Nanobody substitutions against a phasin domain-containing protein

The target is a bacterial phasin domain-containing protein.

Target sequence: MNIEQHMAAATRIERSLQKCTVQDWEMKIEGAMLAGTHWLNATLHRMGVTQPAADVFHSYLLTVNEYRRLCVAADETVRALSEIEDLRPPFVRGNWQGAQAAADRALALLSAIRVKVTQAG

Starting nanobody, numbered sequentially along the chain: QVQLVESGGGSVQAGGSLRLSCAASGYIEKIGWIAWFRQAPGKGDERVAVIFISTGYTNYADSVKGRFTISQDNAKNTVYLQMNSLKPEDTALYYCASFVRRYGGDDEENWGQGTQVTVSS

Predicted structure:
Amino acid sequence: MNIEQHMAAATRIERSLQKCTVQDWEMKIEGAMLAGTHWLNATLHRMGVTQPAADVFHSYLLTVNEYRRLCVAADETVRALSEIEDLRPPFVRGNWQGAQAAADRALALLSAIRVKVTQAG
Amino acid sequence: QVQLVESGGGSVQAGGSLRLSCAASGYIEKIGWIAWFRQAPGKGDERVAVIFISTGYTNYADSVKGRFTISQDNAKNTVYLQMNSLKPEDTALYYCASFVRRYGGDDEENWGQGTQVTVSS
Repeated sequence: MNIEQHMAAATRIERSLQKCTVQDWEMKIEGAMLAGTHWLNATLHRMGVTQPAADVFHSYLLTVNEYRRLCVAADETVRALSEIEDLRPPFVRGNWQGAQAAADRALALLSAIRVKVTQAG
Repeated sequence: QVQLVESGGGSVQAGGSLRLSCAASGYIEKIGWIAWFRQAPGKGDERVAVIFISTGYTNYADSVKGRFTISQDNAKNTVYLQMNSLKPEDTALYYCASFVRRYGGDDEENWGQGTQVTVSS
């Protein structure tokens, strides 16, 4: 996807997240991951680190060297997205207490990613 | 593969403090989070604290908030649980677990053997 397609998709998902309530912790975490991934790809393409034909889908599918390369380019964004991805097993697939707080954390991380990406360009 | 070794358990009087250590070795660069669990006699497992390695974010069970602190030392590949204001109810086998997402989407949880904490009145 090109930069504009990624940014449009991220924006659309964030509008949908605004309709979520305290009971929607699963959707908040999943939507934060999906929108955050679009923001990451938009900034990586803009920086010339990746091409529109080679989107990053999940940070955990990268080799260690690929992950480190992305961290050199966009450290805070990559680390924030990695945390959102890591919230899913315990709070979305599992039953750990504190799922509402985890969802709030995921949305806070998404907001930080959006601000970083949109202020840079 | 990640290996976890706990230490620092022991006996202490109520109001005392202990610091537990969880030393990680092996393929530690893909660890998403490390968590402390405890198992009291006649009770199920309780997740006590978690640290997300990418960002340093922490989360605690309500029963230990304000008394326990989880932290990491990157130079030693070790996660600590500082336990203050200990109560007899904190008596349990404490063990740590790590979460690693493998290339190709398969998840892996690794568990330590545990260290006993006994708090006497």

All structures and binding outcomes here are computed predictions, and none has been checked by experiment.

1. The first mutant has alanine in place of Gly32, a CDR1 residue that only grazes target Asp86. Predicted affinity falls far below that of the reference, the best design so far, which at this point is the starting nanobody. The mutant cannot be placed reliably on the target. Position 32 may have no room for a side chain, or the loop may need a backbone shape that glycine adopts most easily.

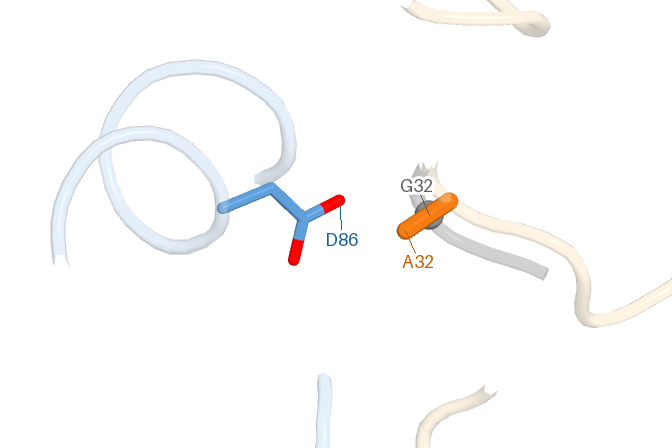
Alanine in place of Gly32 near target Asp86, with the old residue in gray, the new one in orange and target residues in blue. Throughout, dashed lines are the polar contacts of just the one model drawn; the text counts only contacts that most of the models share.

2. This mutant has aspartate in place of Tyr27, which rests against target Val64 from CDR1. One would expect it to bind much more weakly than the reference. No dependable complex emerges. A plausible cause is the cost of bringing a charged group, which prefers water, up to a nonpolar valine, so the result need not mean that the ring itself is required.

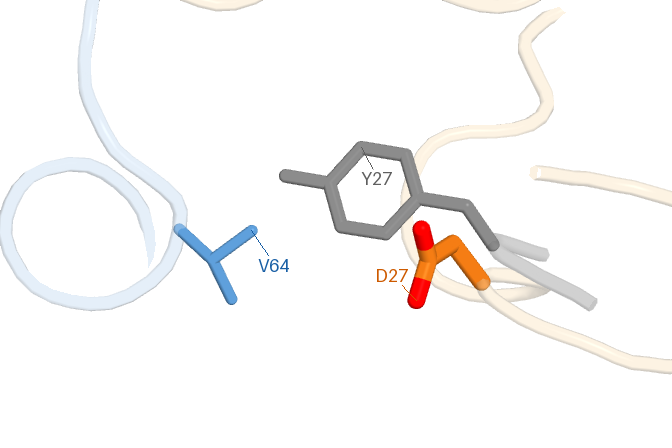
Aspartate in place of Tyr27, with target Val64.

3. In CDR3, isoleucine goes in place of Tyr103, which lies against target Leu61. Given this substitution, binding is expected to be about the same, and the reference stays. Isoleucine only brushes target Tyr60 and Leu61, and binder Arg101 loses its packing against target Glu85. These contacts seem to contribute little at this stage.

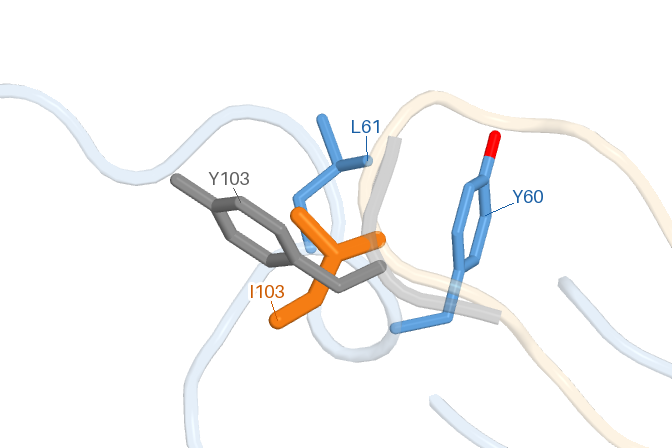
Isoleucine in place of Tyr103, with target Tyr60 and Leu61.

4. Valine goes in place of Arg102, a CDR3 residue in marginal contact with target Tyr60. The mutant is predicted to be a worse binder than the reference. Its position on the target is uncertain, and the faint original contact does not explain the loss. Valine branches close to the backbone and might disturb the shape of the loop.

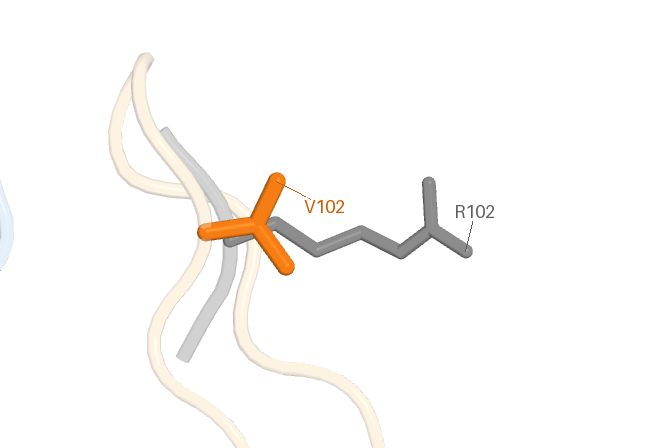
Valine in place of Arg102, with no target residue near enough to draw.

5. This mutant has phenylalanine in place of Trp33, a CDR1 residue that sits against target Trp96. Predicted affinity improves, and the mutant becomes the reference. Phe33 keeps the Trp96 contact and adds target Pro90, while binder Ser54 gains a hydrogen bond to the backbone of target Glu83. The smaller ring probably fits this nonpolar patch more snugly than the indole does.

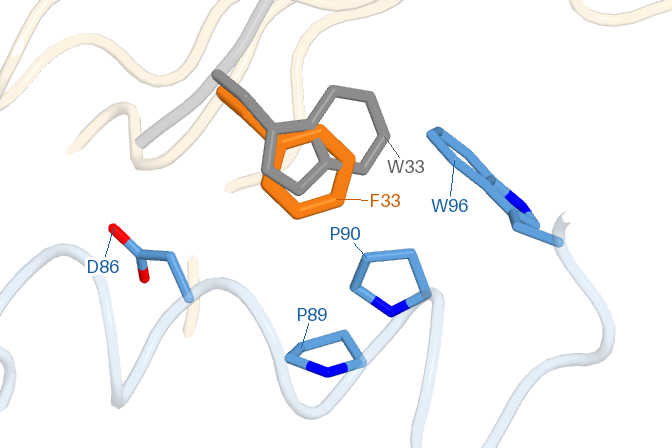
Phenylalanine in place of Trp33, with target Asp86, Pro89, Pro90 and Trp96.

6. In CDR2, tryptophan goes in place of Tyr57, which leans on target Glu83 and Arg105. One would expect this mutant to bind more tightly than the reference, and it is carried forward. Trp57 spreads over target Leu87, Phe91, Ala101, Ala102 and Arg105. Elsewhere, binder Ala35 meets target Trp96 and binder Thr55 forms a hydrogen bond with target Arg105, while binder Ser54 loses its bonds to the target backbone at Arg79 and Glu83. Covering a mostly hydrophobic helical surface with the larger ring likely outweighs those losses.

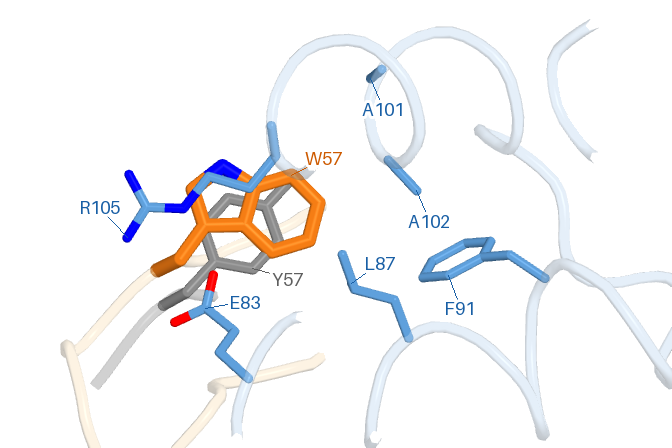
Tryptophan in place of Tyr57, with target Glu83, Leu87, Phe91, Ala101, Ala102 and Arg105.

7. Serine goes in place of Thr55, a CDR2 residue that hydrogen-bonds to target Glu83 and Arg105 and also presses against the glutamate. Given this substitution, binding is expected to improve, making this the new reference. Serine keeps the hydrogen bonds. Binder Asn59 now meets target Phe91, and binder Tyr103 reaches target Val64 and Tyr67. Binder Lys30 loses its hold on target Leu62 and Val64, and binder Arg101 its bond to the backbone of target Glu85. Dropping the methyl group while keeping the hydroxyl may let the nanobody settle at a better angle.

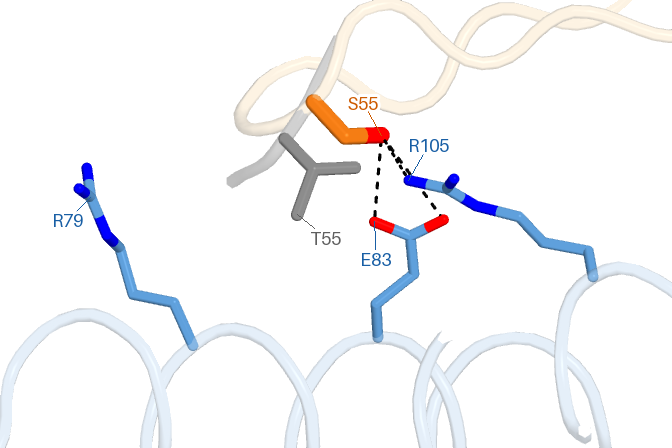
Serine in place of Thr55, with target Arg79, Glu83 and Arg105.

8. This mutant combines leucine in place of Phe52, tyrosine in place of Ser55 and serine in place of Gly104. In CDR2, Phe52 covers target Glu83, Asp86, Leu87 and Phe91, and Ser55 bonds to target Glu83 and Arg105. In CDR3, Gly104 shares a backbone-to-backbone hydrogen bond with target Leu62. The mutant is predicted to be a far worse binder than the reference, and no trustworthy pose is found. Loss of the broad ring, crowding at position 55 or a less pliable CDR3 could each contribute, but their effects cannot be separated.

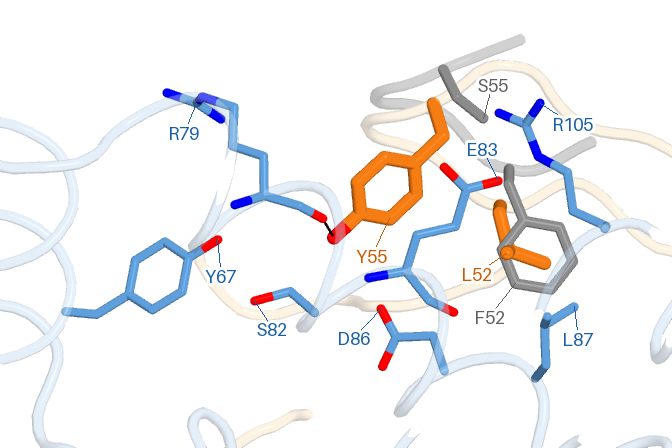
Tyrosine in place of Ser55 and leucine in place of Phe52, with target residues including Glu83, Asp86, Leu87 and Arg105.

9. Phenylalanine goes in place of Tyr103, which now lies across target Thr63, Val64 and Tyr67. Predicted affinity shows no real departure from the reference, so tyrosine stays. Phenylalanine meets the same residues, suggesting that the ring makes the contact and the hydroxyl is dispensable.

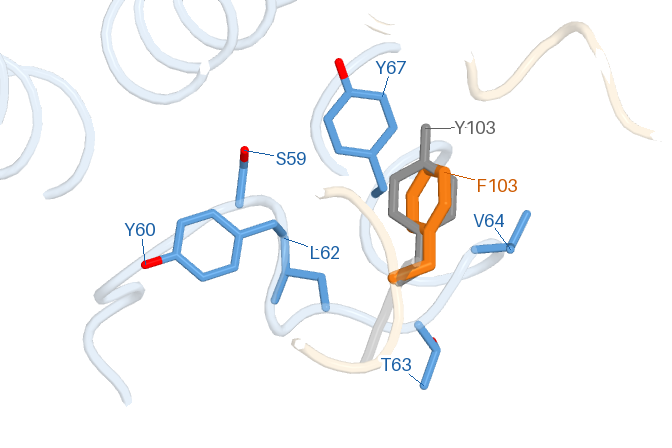
Phenylalanine in place of Tyr103, with target residues including Thr63, Val64 and Tyr67.

10. This mutant has threonine in place of Ser54, leucine in place of Phe99 and tyrosine in place of Arg101. Ser54 in CDR2 skims target Arg79. In CDR3, Phe99 rests on target Pro89, while Arg101 lies against target Tyr60 and Asp86 and forms salt bridges with target Glu85 and Asp86. One would expect much weaker binding than with the reference. The complex is too uncertain to show new contacts. Removing the positive partner of an acidic patch is a likely cause, though the other substitutions may share the blame.

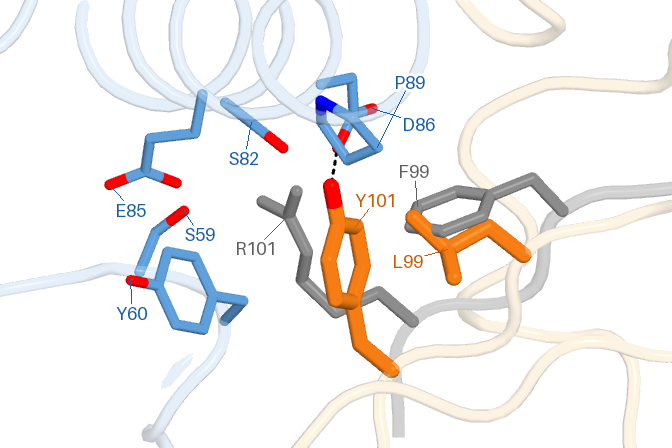
Tyrosine in place of Arg101 and leucine in place of Phe99, with target residues including Tyr60, Glu85, Asp86 and Pro89.

11. Here arginine goes in place of Lys30, threonine in place of Val100 and phenylalanine in place of Tyr103. Lys30 in CDR1 just reaches target Val64, Val100 in CDR3 has no lasting contact, and Tyr103 covers target Thr63, Val64 and Tyr67. Given these substitutions, binding is expected to improve, and all three enter the reference. Arg30 lightly brushes target Ser59, Tyr60 and Tyr67, Thr100 finds no steady partner, and Phe103 keeps the ring contacts. Binder Arg101 regains its hydrogen bond to the backbone of target Glu85. Since Phe103 alone is neutral, the gain probably involves position 30, position 100 or the combination.

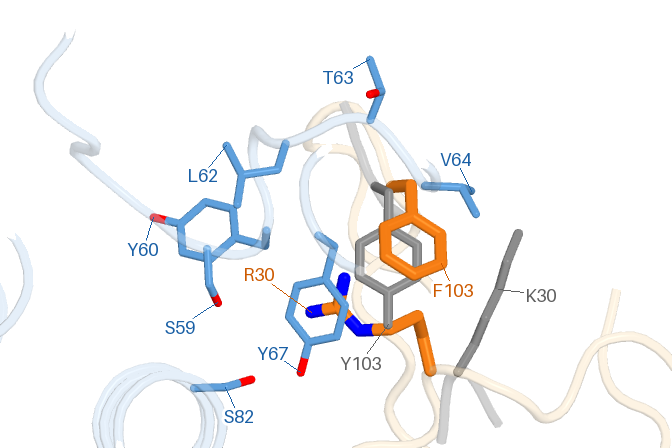
Phenylalanine in place of Tyr103 and arginine in place of Lys30, with target residues including Ser59, Tyr60, Thr63, Val64 and Tyr67.

12. Arginine goes in place of Ser55, the hydrogen-bond partner of target Glu83 and Arg105. The mutant is predicted to be a worse binder than the reference. Arg55 stretches along target Glu83 and bonds to the backbone of target Glu76, but it gives up the serine's bonds and brings a positive charge near target Arg105. The lost bonds and the repulsion probably cost more than the longer reach earns.

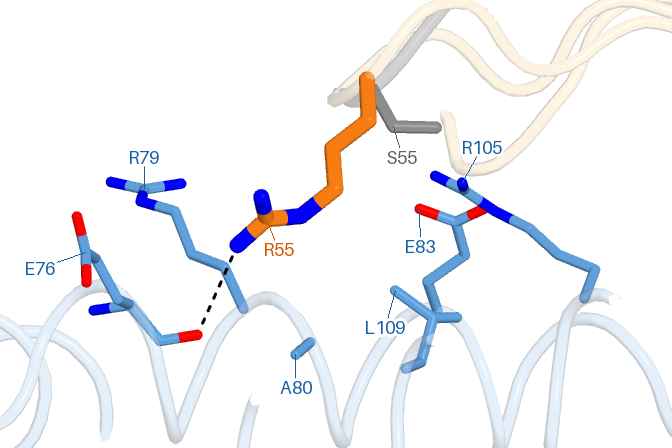
Arginine in place of Ser55, with target residues including Glu76, Glu83 and Arg105.

13. This mutant has threonine in place of Ile28, tyrosine in place of Phe99 and tyrosine in place of Arg102. Ile28 in CDR1 makes no consistent contact, Phe99 sits on target Pro89, and Arg102 grazes target Tyr60. Predicted affinity is about level with the reference, and none of the three is kept. Each new residue behaves much like the old, although binder Arg101 loses its bond to the backbone of target Glu85. Position 99 seems to accept either ring, and position 102 apparently does not require a positive charge, at least in this combination.

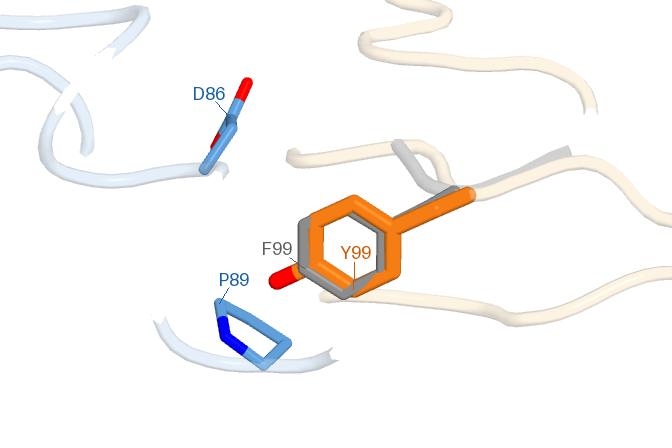
Tyrosine in place of Phe99, with target Asp86 and Pro89.

14. Leucine goes in place of Tyr27, by now only in glancing contact with target Val64. One would expect this mutant to bind about as tightly as the reference, which is retained. Leu27 has no stable contact with the target. The ring thus appears unnecessary here, and the earlier aspartate result may reflect its charge or an effect on CDR1 in the starting design.

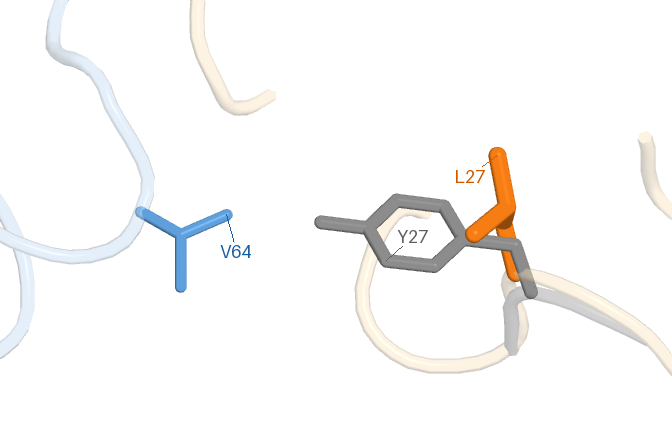
Leucine in place of Tyr27, with target Val64.

15. Alanine goes in place of Arg101. On the target, this arginine lies against Tyr60, bonds to the Glu85 backbone and forms a salt bridge with Asp86, while sitting near the like charge of Arg93. Given this substitution, binding is expected to be greatly diminished, and the reference stands. Ala101 scarcely reaches target Tyr60. Binder Phe52 also loses contact with target Glu83, and binder Ser55 its bond to target Arg105. This single substitution suggests that the arginine's length and charge anchor the interface, with effects extending to CDR2.

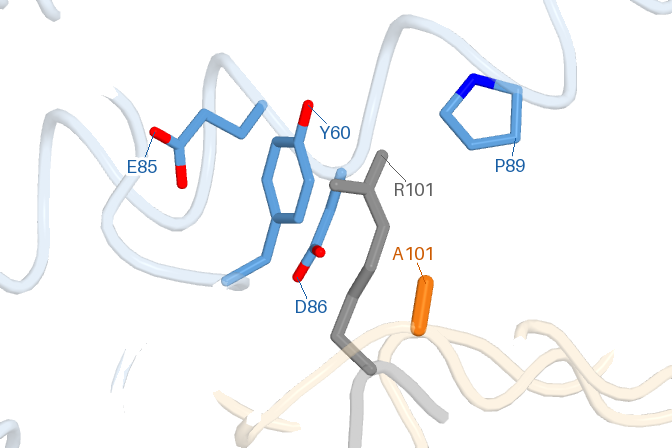
Alanine in place of Arg101, with target Tyr60, Glu85, Asp86 and Pro89.

16. This mutant has leucine in place of Gly32, which still lightly touches target Asp86. It is predicted to be a far worse binder than the reference. Leu32 presses on Asp86, and other contacts shift. Binder Arg47 moves its hydrogen bond from the target backbone at Gln97 to Asn95, binder Phe52 trades target Glu83 for Pro90, and binder Ser55 leans on target Glu83 but loses its bond to target Arg105. Together with the alanine result, this suggests that a side chain here wedges the partners out of alignment or distorts CDR1.

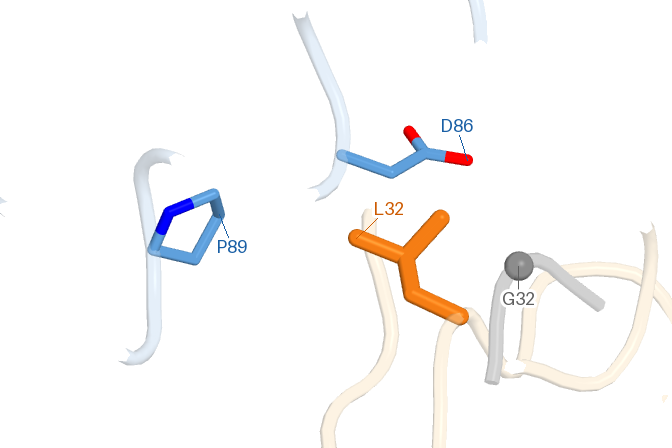
Leucine in place of Gly32, with target Asp86 and Pro89.

17. Valine goes in place of both Phe33 and Ala35 in CDR1, with tryptophan in place of Arg101. Phe33 contacts target Pro90 and Trp96, Ala35 also meets Trp96, and Arg101 engages target Tyr60, Glu85 and Asp86. Predicted affinity declines sharply from the reference. Neither valine holds a target contact, and Trp101 lies on target Pro89, which binder Phe99 no longer covers. Binder Arg47 and Ser55 lose their bonds to target Gln97 and Arg105, respectively. Losing the arginine could suffice, but thinner packing around target Trp96 may add to the damage.

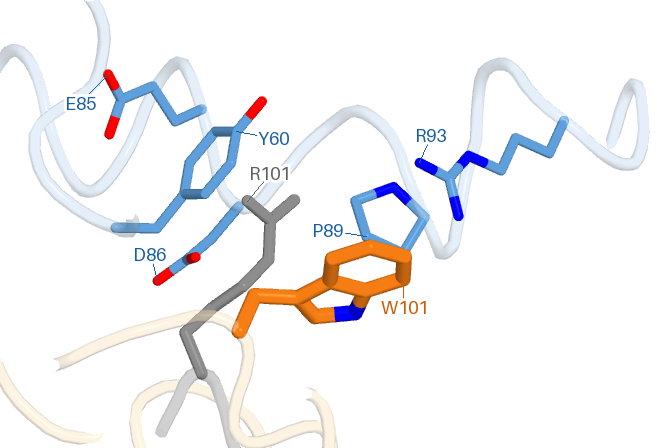
Tryptophan in place of Arg101, with target Tyr60, Glu85, Asp86, Pro89 and Arg93.

The best design overall is mutant 11, which differs from the start by Arg30, Phe33, Ser55, Trp57, Thr100 and Phe103. It is predicted to bind far better than the starting nanobody, and its interface is modelled with confidence.

Final sequence: QVQLVESGGGSVQAGGSLRLSCAASGYIERIGFIAWFRQAPGKGDERVAVIFISSGWTNYADSVKGRFTISQDNAKNTVYLQMNSLKPEDTALYYCASFTRRFGGDDEENWGQGTQVTVSS

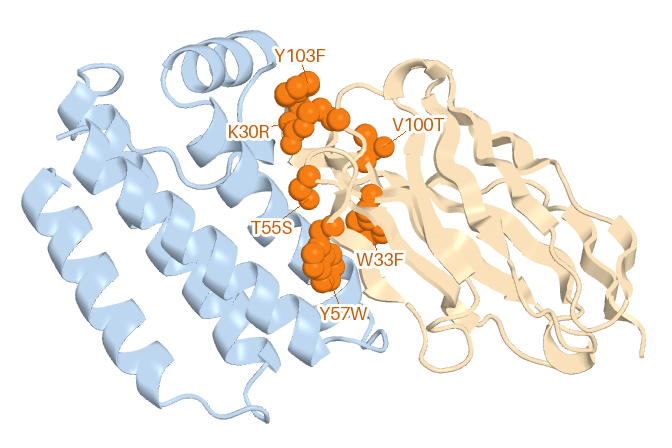
The whole final complex, with the target in pale blue, the binder in pale orange and the side chains that differ from the start as orange spheres.

Against this target, the predictions favor aromatic rings sized to each nonpolar patch. Phenylalanine at binder position 33 suits target Pro90 and Trp96, with binder Ala35, Phe37, Arg47 and Val50 also gathered around that tryptophan. The larger tryptophan at binder position 57 suits target Leu87, Phe91, Ala101 and Ala102, alongside binder Phe52. Either phenylalanine or tyrosine appears to serve at binder position 99, over target Pro89, and at 103, over target Thr63, Val64 and Tyr67.

For the polar contacts, the predictions favor arginine at binder position 101, facing target Glu85 and Asp86, and a small serine at 55, linking target Glu83 and Arg105. Binder Asp107 pairs with target Arg93, though no mutant tests its importance. The binder changes they disfavor are removing Arg101, replacing Gly32 even with alanine, placing a long positive side chain at 55, and introducing aspartate at 27 or valine at 102.